Review of nanobody designs against a C2 domain-containing protein

A proline in a loop near the target's C-terminus was the most distinctive residue of the site, its ring surrounded by aromatic and aliphatic side chains of the starting nanobody (VHH). The target was a C2 domain-containing protein from Petrosaviidae, and the sequence may be one domain of it.

Target sequence: MDGLVGLLKVRVVRGYNLAYRDARGSDPYVVLRLGKQKLKTSVKKRSVNPIWHEELTLSITNPNVPIKLEVFDKDTFSRDDPMGDAEIEVEPLMEVLNMDPENMRNGTVIRSIRPSNRNCLADESQLCWKNGRFIQDVILRLKNVESGEIQLQLQWVQIPGSKK

Starting nanobody: EVQVVESGGGLVQPGGSLRLSCAASGFPPTDKFLLLGWYRQAPGNQHERVAIIDATGDTFYPDSVKGRFTISRDNAKNTGYLQMNSLKSEDTAVYYCATVRTDSDVQNSDYWGQGTQVTVSS

Co-folded model of the target and the binder:
């Protein structure tokens, strides 16, 4: 089936200490890109600590390709200003999907990934089995900007009829 | 209760066409198809995925039906469709519609219809 592996629900929870783009703050929104897919959150006006709690769902065909996350300041009269970017790695979540959850207790931590020079993590990222689903909590440090972190939650969605 | 019901199956000659419909009911008003798929099963075989449409409208097909089958959806009606053209005897199967809701909290919260028979015979 055209290499479709499954769906990734990306819950964009909130931003922390995002960069200012004018004296009163910024009007941030988040863009996710993967191949031809482009998804956006709503704009949060006049906030450098926006709270979204919005879900964006991507189709995954190659888990080795990271998702590009970009933050922009919305401008009504000109091009939106970049407020940093990061990458979301899909591969760590994919590596645990072949595990049999039948014997896993709710809340089991399957894997932890530490921040490193090779990823965009701002804090330890835990992969867990919770409430019948594999979930990964992520905080990303934004690059190419003076400040900012984005909190996400990743959830895998199996295609109906998938084996194990 | 969420229900998914297929319709549009029947007997058709090789080379013919059919359009299957997948109607969902019992969805909360804010809910929609996160993913909609058409599957088929011939006797003695496993389910085969024949078309998937995701939330962004991107479509996915196996080589066996690519170019002949077209999946679509009408979110206003909570309905999905499978247009099947240039049908072959090998397409004979029970066709199932399956979906995942936007607001699902559980990994196994997919919904399946009871199936509609498609028979391609001369």
């Amino acid at each position: 089936m055209d290499g479709l592996v499954g769906l990734l629900k990306v819950r964009v929870v909130r931003g922390y200490n995002l960069a200012y783009r004018d004296a009163r703050g910024s009007d941030p929104y988040v863009v996710l890109r993967l191949g031809k897919q482009k998804l956006k959150t709503s704009v949060k006006k006049r906030s450098v600590n926006p709270i979204w709690h919005e879900e964006l769902t991507l189709s995954i065909t190659n888990p080795n390709v990271p998702i590009k996350l970009e933050v922009f300041d919305k401008d009504t009269f000109s091009r939106d200003d970049p407020m940093g970017d990061a990458e979301i790695e899909v591969e760590p979540l994919m590596e645990v999907l072949n595990m049999d959850p039948e014997n896993m207790r709710n809340g089991t931590v399957i894997r932890s990934i530490r921040p490193s020079n090779r990823n965009c993590l701002a804090d330890e990222s835990q992969l867990c089995w919770k409430n019948g689903r594999f979930i990964q909590d992520v905080i990303l440090r934004l690059k190419n900007v003076e400040s900012g972190e984005i909190q996400l939650q990743l959830q895998w969605v199996q295609i109906p009829g998938s084996k194990k | 209760e969420v229900q998914v019901v297929e319709s549009g199956g029947g007997l058709v000659q090789p080379g013919g066409s059919l359009r299957l419909s997948c109607a969902a009911s019992g969805f909360p008003p804010t809910d929609k198809f996160l993913l909609l798929g058409w599957y088929r099963q011939a006797p003695g075989n496993q389910h085969e995925r024949v078309a998937i449409i995701d939330a962004t409208g991107d479509t996915f097909y196996p080589d066996s039906v690519k170019g002949r089958f077209t999946i679509s959806r009408d979110n206003a009606k909570n309905t999905g469709y499978l247009q099947m053209n240039s049908l072959k005897s090998e397409d004979t199967a029970v066709y199932y519609c399956a979906t995942v809701r936007t607001d699902s909290d559980v990994q196994n919260s997919d919904y399946w219809g009871q199936g509609t028979q498609v028979t391609v015979s001369s």

All structures and binding effects were computed, not measured, and may be mistaken. Numbering runs sequentially along each chain and follows no antibody scheme.

That proline, target Pro160, lay against binder Leu35, Tyr39, Ala98, Val100, Asp110 and Trp112. The binder's CDR2 covered the target's N-terminal Met1, Asp2 and Leu4, while CDR1 and CDR3 met strands carrying target Leu7, Lys9, Arg133 and Val157. Every change was made in the binder, each time on the best design so far.

Design 1. Asp54→Val replaced a CDR2 residue hydrogen-bonded to target Ser59, and Gln107→Ile a CDR3 residue resting against target Arg133. Predicted binding after these changes was much stronger, and both were carried forward. Val54 only grazed target Leu7 and Ser59, Ile107 had no lasting contact, and binder Arg49 gained a hydrogen bond to the backbone of target Leu4. Removing a charge beside a leucine may have helped, but the contacts did not explain so large a gain, and neither change was tested alone.

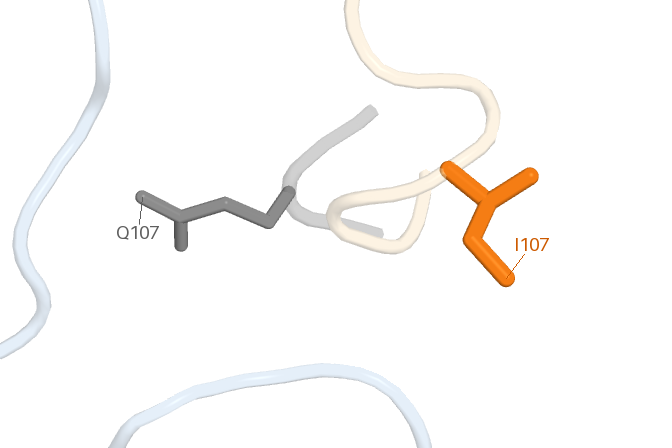
Gln107→Ile is shown with the old side chain (gray) overlaid on the new pose (side chain orange), and no target residue (blue in other close-ups) is near enough to be drawn. In every panel, a dashed line is a polar contact in that particular model; the discussion ignores those that don't recur across predictions.

Design 2. Leu34→Tyr altered a CDR1 contact with target Val157, and Thr102→Tyr a CDR3 residue that brushed target Lys9. With the binder so modified, its predicted affinity fell sharply, and neither change was kept. Tyr34 still touched Val157 and hydrogen-bonded to Lys9, while Tyr102 bonded to target Glu55. The new bonds perhaps failed to repay the cost of accommodating the bulky rings.

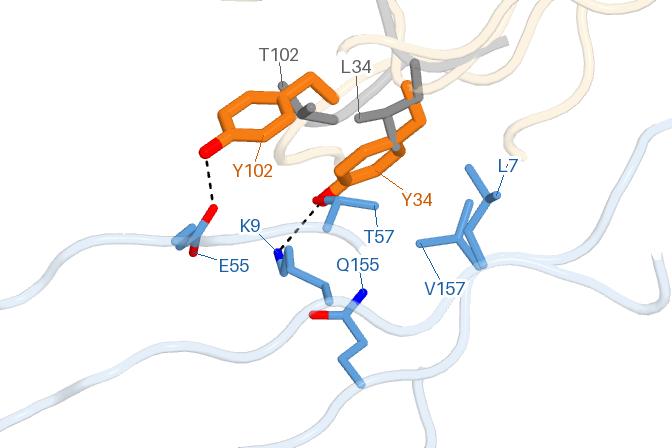
Leu34→Tyr and Thr102→Tyr are shown with target Lys9, Glu55 and Val157.

Design 3. Leu35→Phe enlarged a CDR1 side chain lying against target Leu7, Ile159 and Pro160. The variant was predicted to bind less strongly and was dropped. Phe35 reached the same partners, but binder Ala98 left Pro160, and hydrogen bonds to the backbones of target Leu4 and Arg133 disappeared. The ring was probably too large for this space.

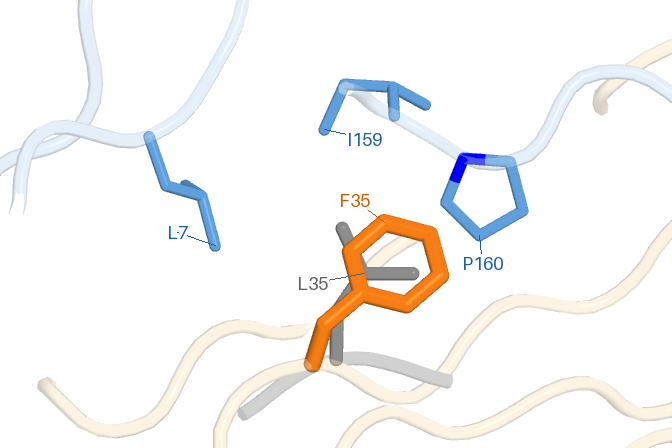
Leu35→Phe is shown with target Leu7, Ile159 and Pro160.

Design 4. Phe60→Leu replaced the CDR2 ring that covered target Asp2 and Leu4. Under this change, modelled binding was much worse, so Phe60 stayed. Leu60 held Leu4 but not Asp2, and binder Ile52 lost its own contact with Leu4. Hydrophobicity alone seemed insufficient here, with the broad ring likely supporting the packing around it.

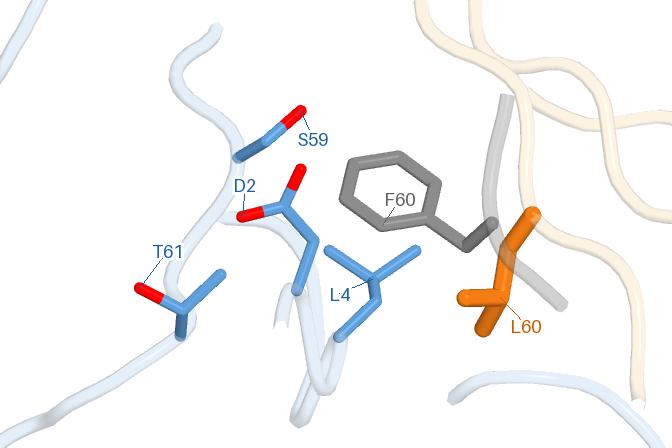
Phe60→Leu is shown with target Asp2, Leu4, Ser59 and Thr61.

Design 5. Leu34→Ile reshaped the contact with target Val157, and Phe60→Arg that with target Asp2 and Leu4. Computed binding after the pair was much weaker, and it was set aside. Ile34 only skimmed target Leu7 and Val157, and Arg60 lay along Asp2 and Leu4 without forming a salt bridge. Looser packing at 34, the missing ring at 60, or both could have been responsible.

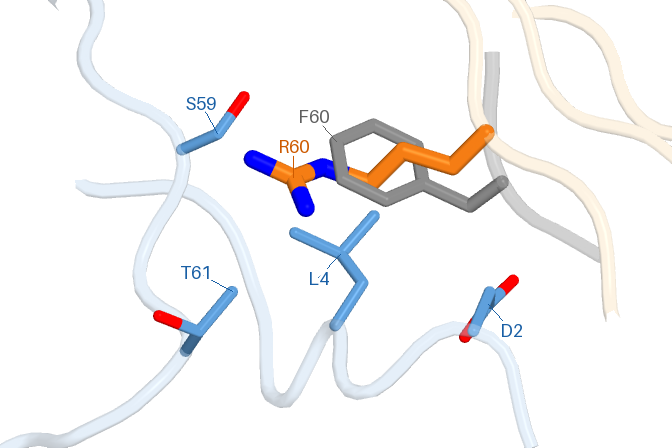
Phe60→Arg is shown with target Asp2, Leu4, Ser59 and Thr61.

Design 6. Phe60→Asn replaced the ring over target Asp2 and Leu4, and Thr102→Glu the light contact with target Lys9. Through these changes the binder's predicted affinity fell steeply, and neither was retained. The pose shifted, with Asn60 keeping both neighbours and bonding to the Asp2 backbone. Glu102 formed a salt bridge with Lys9 but sat near target Glu55, so repulsion may have added to the cost of losing the ring.

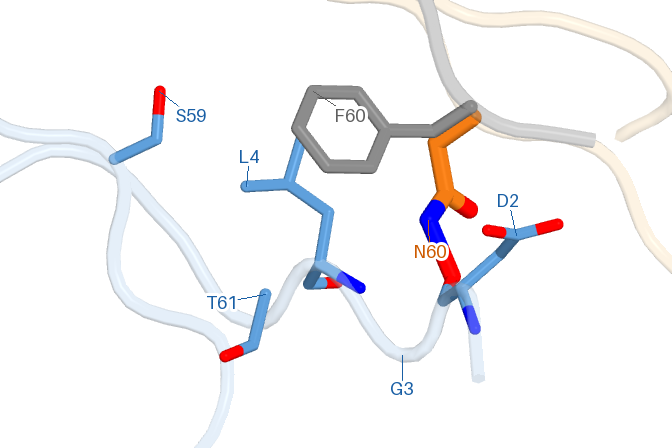
Phe60→Asn is shown with target Asp2, Gly3 and Leu4.

Design 7. Val54→Ile extended a residue just within reach of target Leu7 and Ser59. Val106→Thr altered a CDR3 residue that leaned on target Trp129 and paired backbones with target Gly132. The variant was expected to bind about as strongly, and the best design so far stood. Ile54 settled against Leu7, while Thr106 added contact with target Phe134 and further hydrogen bonding to Gly132. These extra contacts brought no evident benefit.

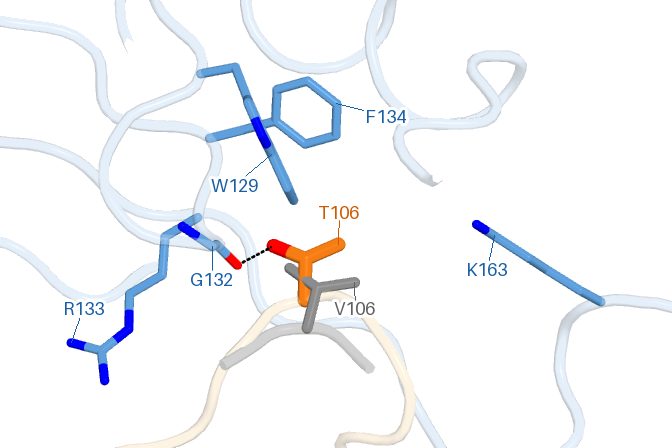
Val106→Thr is shown with target Trp129, Gly132 and Phe134.

Design 8. Phe60→Asn, over target Asp2 and Leu4, was combined with Asp105→Lys, at a CDR3 residue touching target Gly132. Under these changes, predicted binding was far worse, and both were discarded. Asn60 scarcely reached its neighbours, and Lys105 lay against Gly132 and target Arg133, bringing positive charges together. Lost packing and repulsion were both plausible causes.

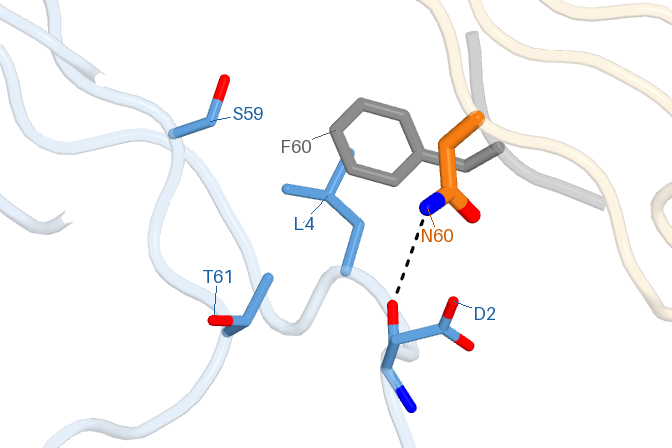
Phe60→Asn is shown with target Asp2, Leu4, Ser59 and Thr61.

Design 9. Leu35→Glu changed the residue against target Leu7, Ile159 and Pro160. Asp110→Ala shortened a CDR3 residue that touched Pro160 and formed a salt bridge with target Lys164. Modelled binding afterwards was weaker, and neither was kept. Glu35 retained Leu7 and Ile159 but lost Pro160, while Ala110 gave up the salt bridge and hardly met the proline. Either a charge among nonpolar groups or the missing ion pair could account for this.

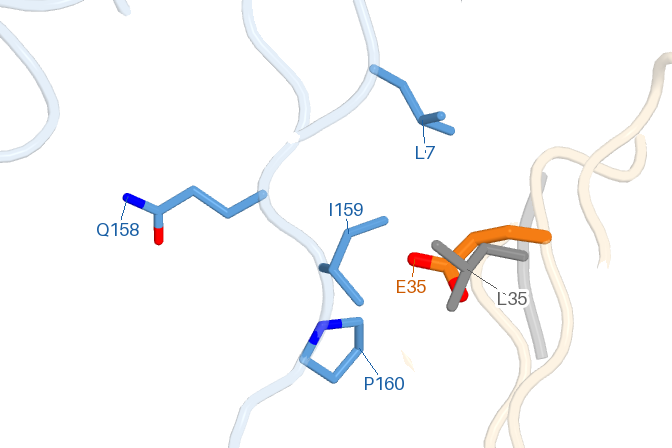
Leu35→Glu is shown with target Leu7, Ile159 and Pro160.

Design 10. Ile52→Leu and Phe60→Leu changed CDR2 residues that shared target Leu4, with Phe60 also covering target Asp2. With these modifications, computed affinity fell a long way, and the pair was dropped. Leu52 traded Leu4 for target Ile159, and Leu60 touched target Met1 and Leu4. Phe60→Leu had produced a large loss alone, so the effect of Leu52 remained unclear.

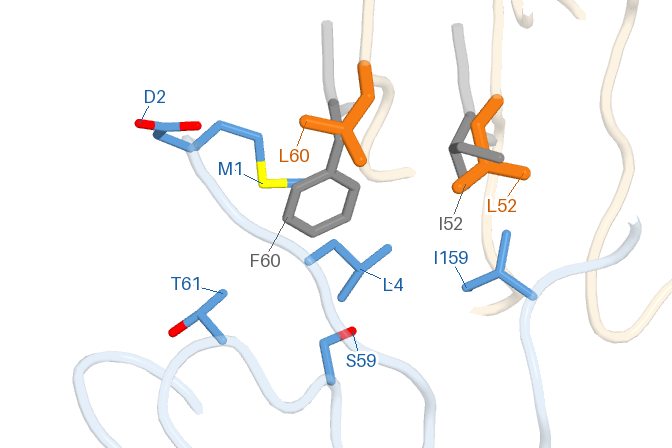
Ile52→Leu and Phe60→Leu are shown with target Met1, Asp2, Leu4 and Ile159.

Design 11. Ile52→Met altered the contact with target Leu4, and Asp105→Tyr that with target Gly132. The variant was predicted to bind far less strongly and went no further. Met52 spanned target Leu4 and Ile159, and Tyr105 moved onto target Arg133. The contacts gave no clear explanation, although a more flexible chain at 52 or the loss of an acid near the arginine might have mattered.

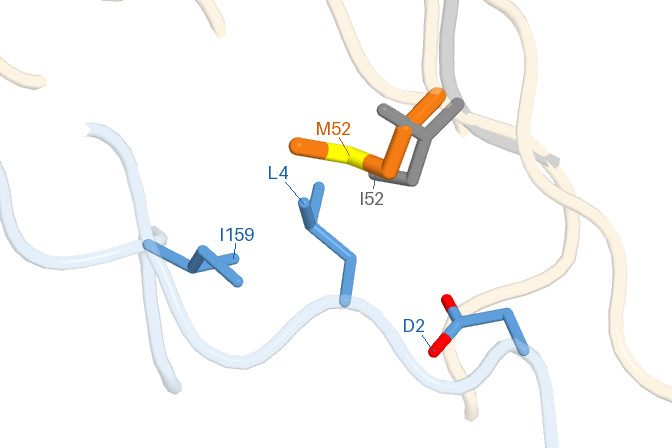
Ile52→Met is shown with target Asp2, Leu4 and Ile159.

Design 12. Ala98→Ser added a hydroxyl to a CDR3 residue resting on target Pro160. Under this change, predicted binding was essentially unaffected, and Ala98 remained. Ser98 met the proline only lightly, while binder Arg49 switched its hydrogen bonding from the backbone of target Leu4 to those of target Ile159 and Pro160. Gains and losses may have cancelled.

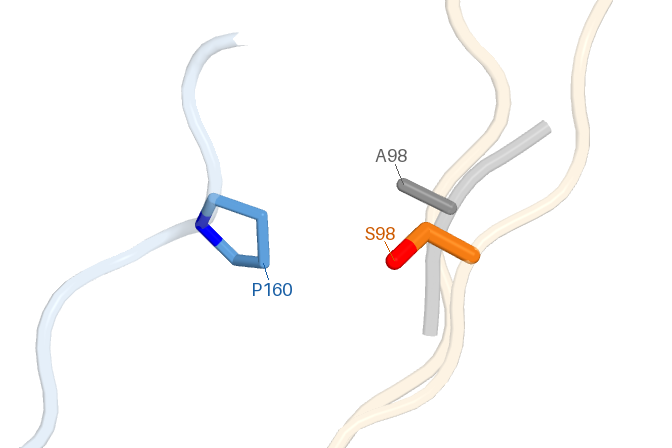
Ala98→Ser is shown with target Pro160.

Design 13. Asn108→Val replaced a CDR3 residue with no consistent target partner. Predicted binding after the change was stronger, making this the best design so far. Val108 packed against target Val157, and binder Leu34 regained target Thr57. An unused polar side chain had become a hydrophobic contact, which probably explained the gain.

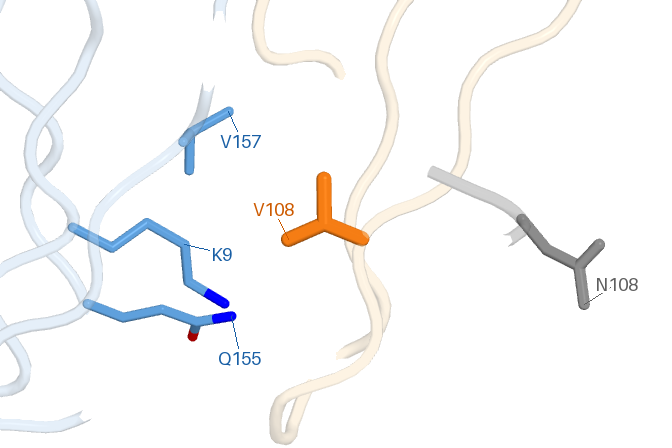
Asn108→Val is shown with target Lys9, Gln155 and Val157, the old binder overlaid on the new pose.

Design 14. Ile52→Phe enlarged a residue then touching target Met1 and Leu4, and Val108→Trp the one on target Val157. With the binder modified this way, its expected affinity fell, and neither change was adopted. Phe52 met target Leu4 and Ile159, and Trp108 extended to target Gln158. However, binder Leu35 left target Pro160, and binder Arg49 lost its hydrogen bonds to that loop. One or both rings may have disturbed the fit around the proline.

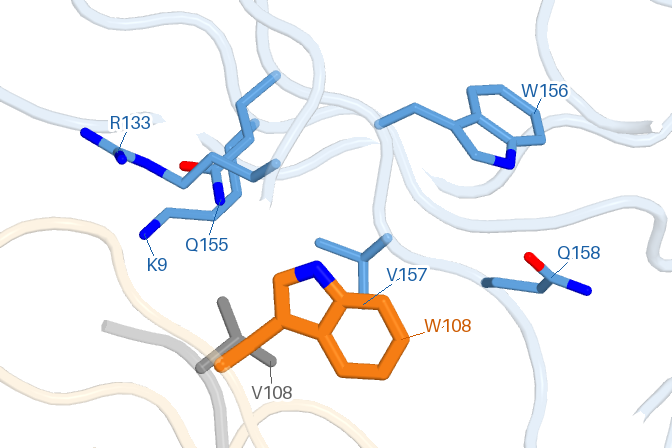
Val108→Trp is shown with target Gln155, Val157 and Gln158.

Design 15. Tyr61→Met changed a CDR2 residue whose backbone bonded to target Asp2. Val106→Gly changed one that by then rested on target Arg133 and bonded through its backbone to target Gln155. The variant was predicted to bind more strongly, and both changes were kept. Met61 only brushed target Met1 and Asp2, the Gly106 backbone bonded to target Lys9 as well as Gln155, and the backbone of binder Asp105 engaged Arg133. Glycine may have let CDR3 settle closer, though its effect was not separated from that of Met61.

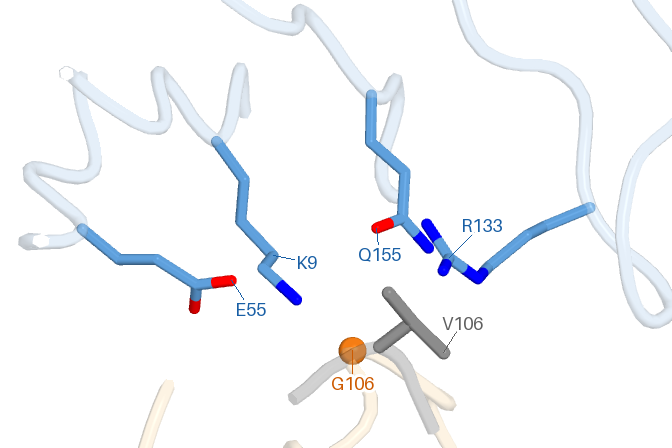
Val106→Gly is shown with target Lys9, Glu55, Arg133 and Gln155.

Design 15 was the best overall, carrying Asp54→Val, Tyr61→Met, Val106→Gly, Gln107→Ile and Asn108→Val. Its predicted binding was far better than that of the starting nanobody, and its interface was modelled with confidence.

Final nanobody: EVQVVESGGGLVQPGGSLRLSCAASGFPPTDKFLLLGWYRQAPGNQHERVAIIVATGDTFMPDSVKGRFTISRDNAKNTGYLQMNSLKSEDTAVYYCATVRTDSDGIVSDYWGQGTQVTVSS

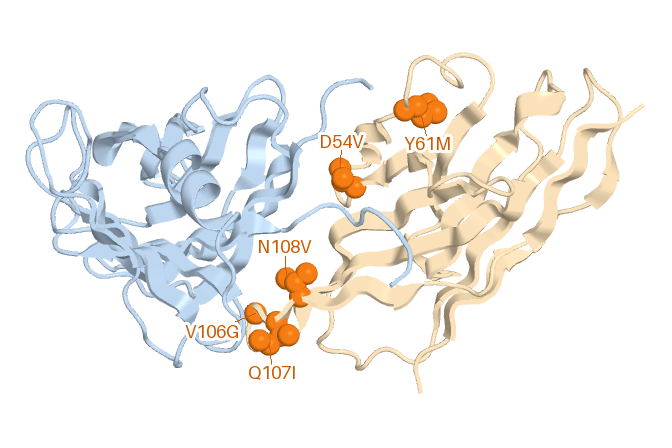
The whole final complex is shown with the target pale blue, the binder pale orange and the side chains that differ from the start as orange spheres.

The predictions favored a close, largely nonpolar fit around target Pro160, supplied by binder Leu35, Tyr39, Val100 and Trp112. Of these only Leu35 was varied, and designs with a ring or an acid there fared worse. Over target Leu4 they favored the aromatic Phe60 beside the branched Ile52. Every design lacking Phe60 fared much worse, whereas the case for Ile52 rested on paired changes. A compact hydrophobic residue at binder position 108 suited target Val157, alongside binder Leu34. Less certainly, the predictions favored valine or isoleucine at binder position 54 and glycine at 106, with the CDR3 backbone bonding to target Lys9, Arg133 and Gln155.

They argued against replacing Phe60 or enlarging Leu35. From paired changes only, they also counted against rings at binder positions 34, 52, 102, 105 and 108, an acid near target Glu55, and a base near target Arg133. Added hydrogen bonds or salt bridges were a poor guide by themselves, and preserving the nonpolar fit appeared to matter more for predicted binding.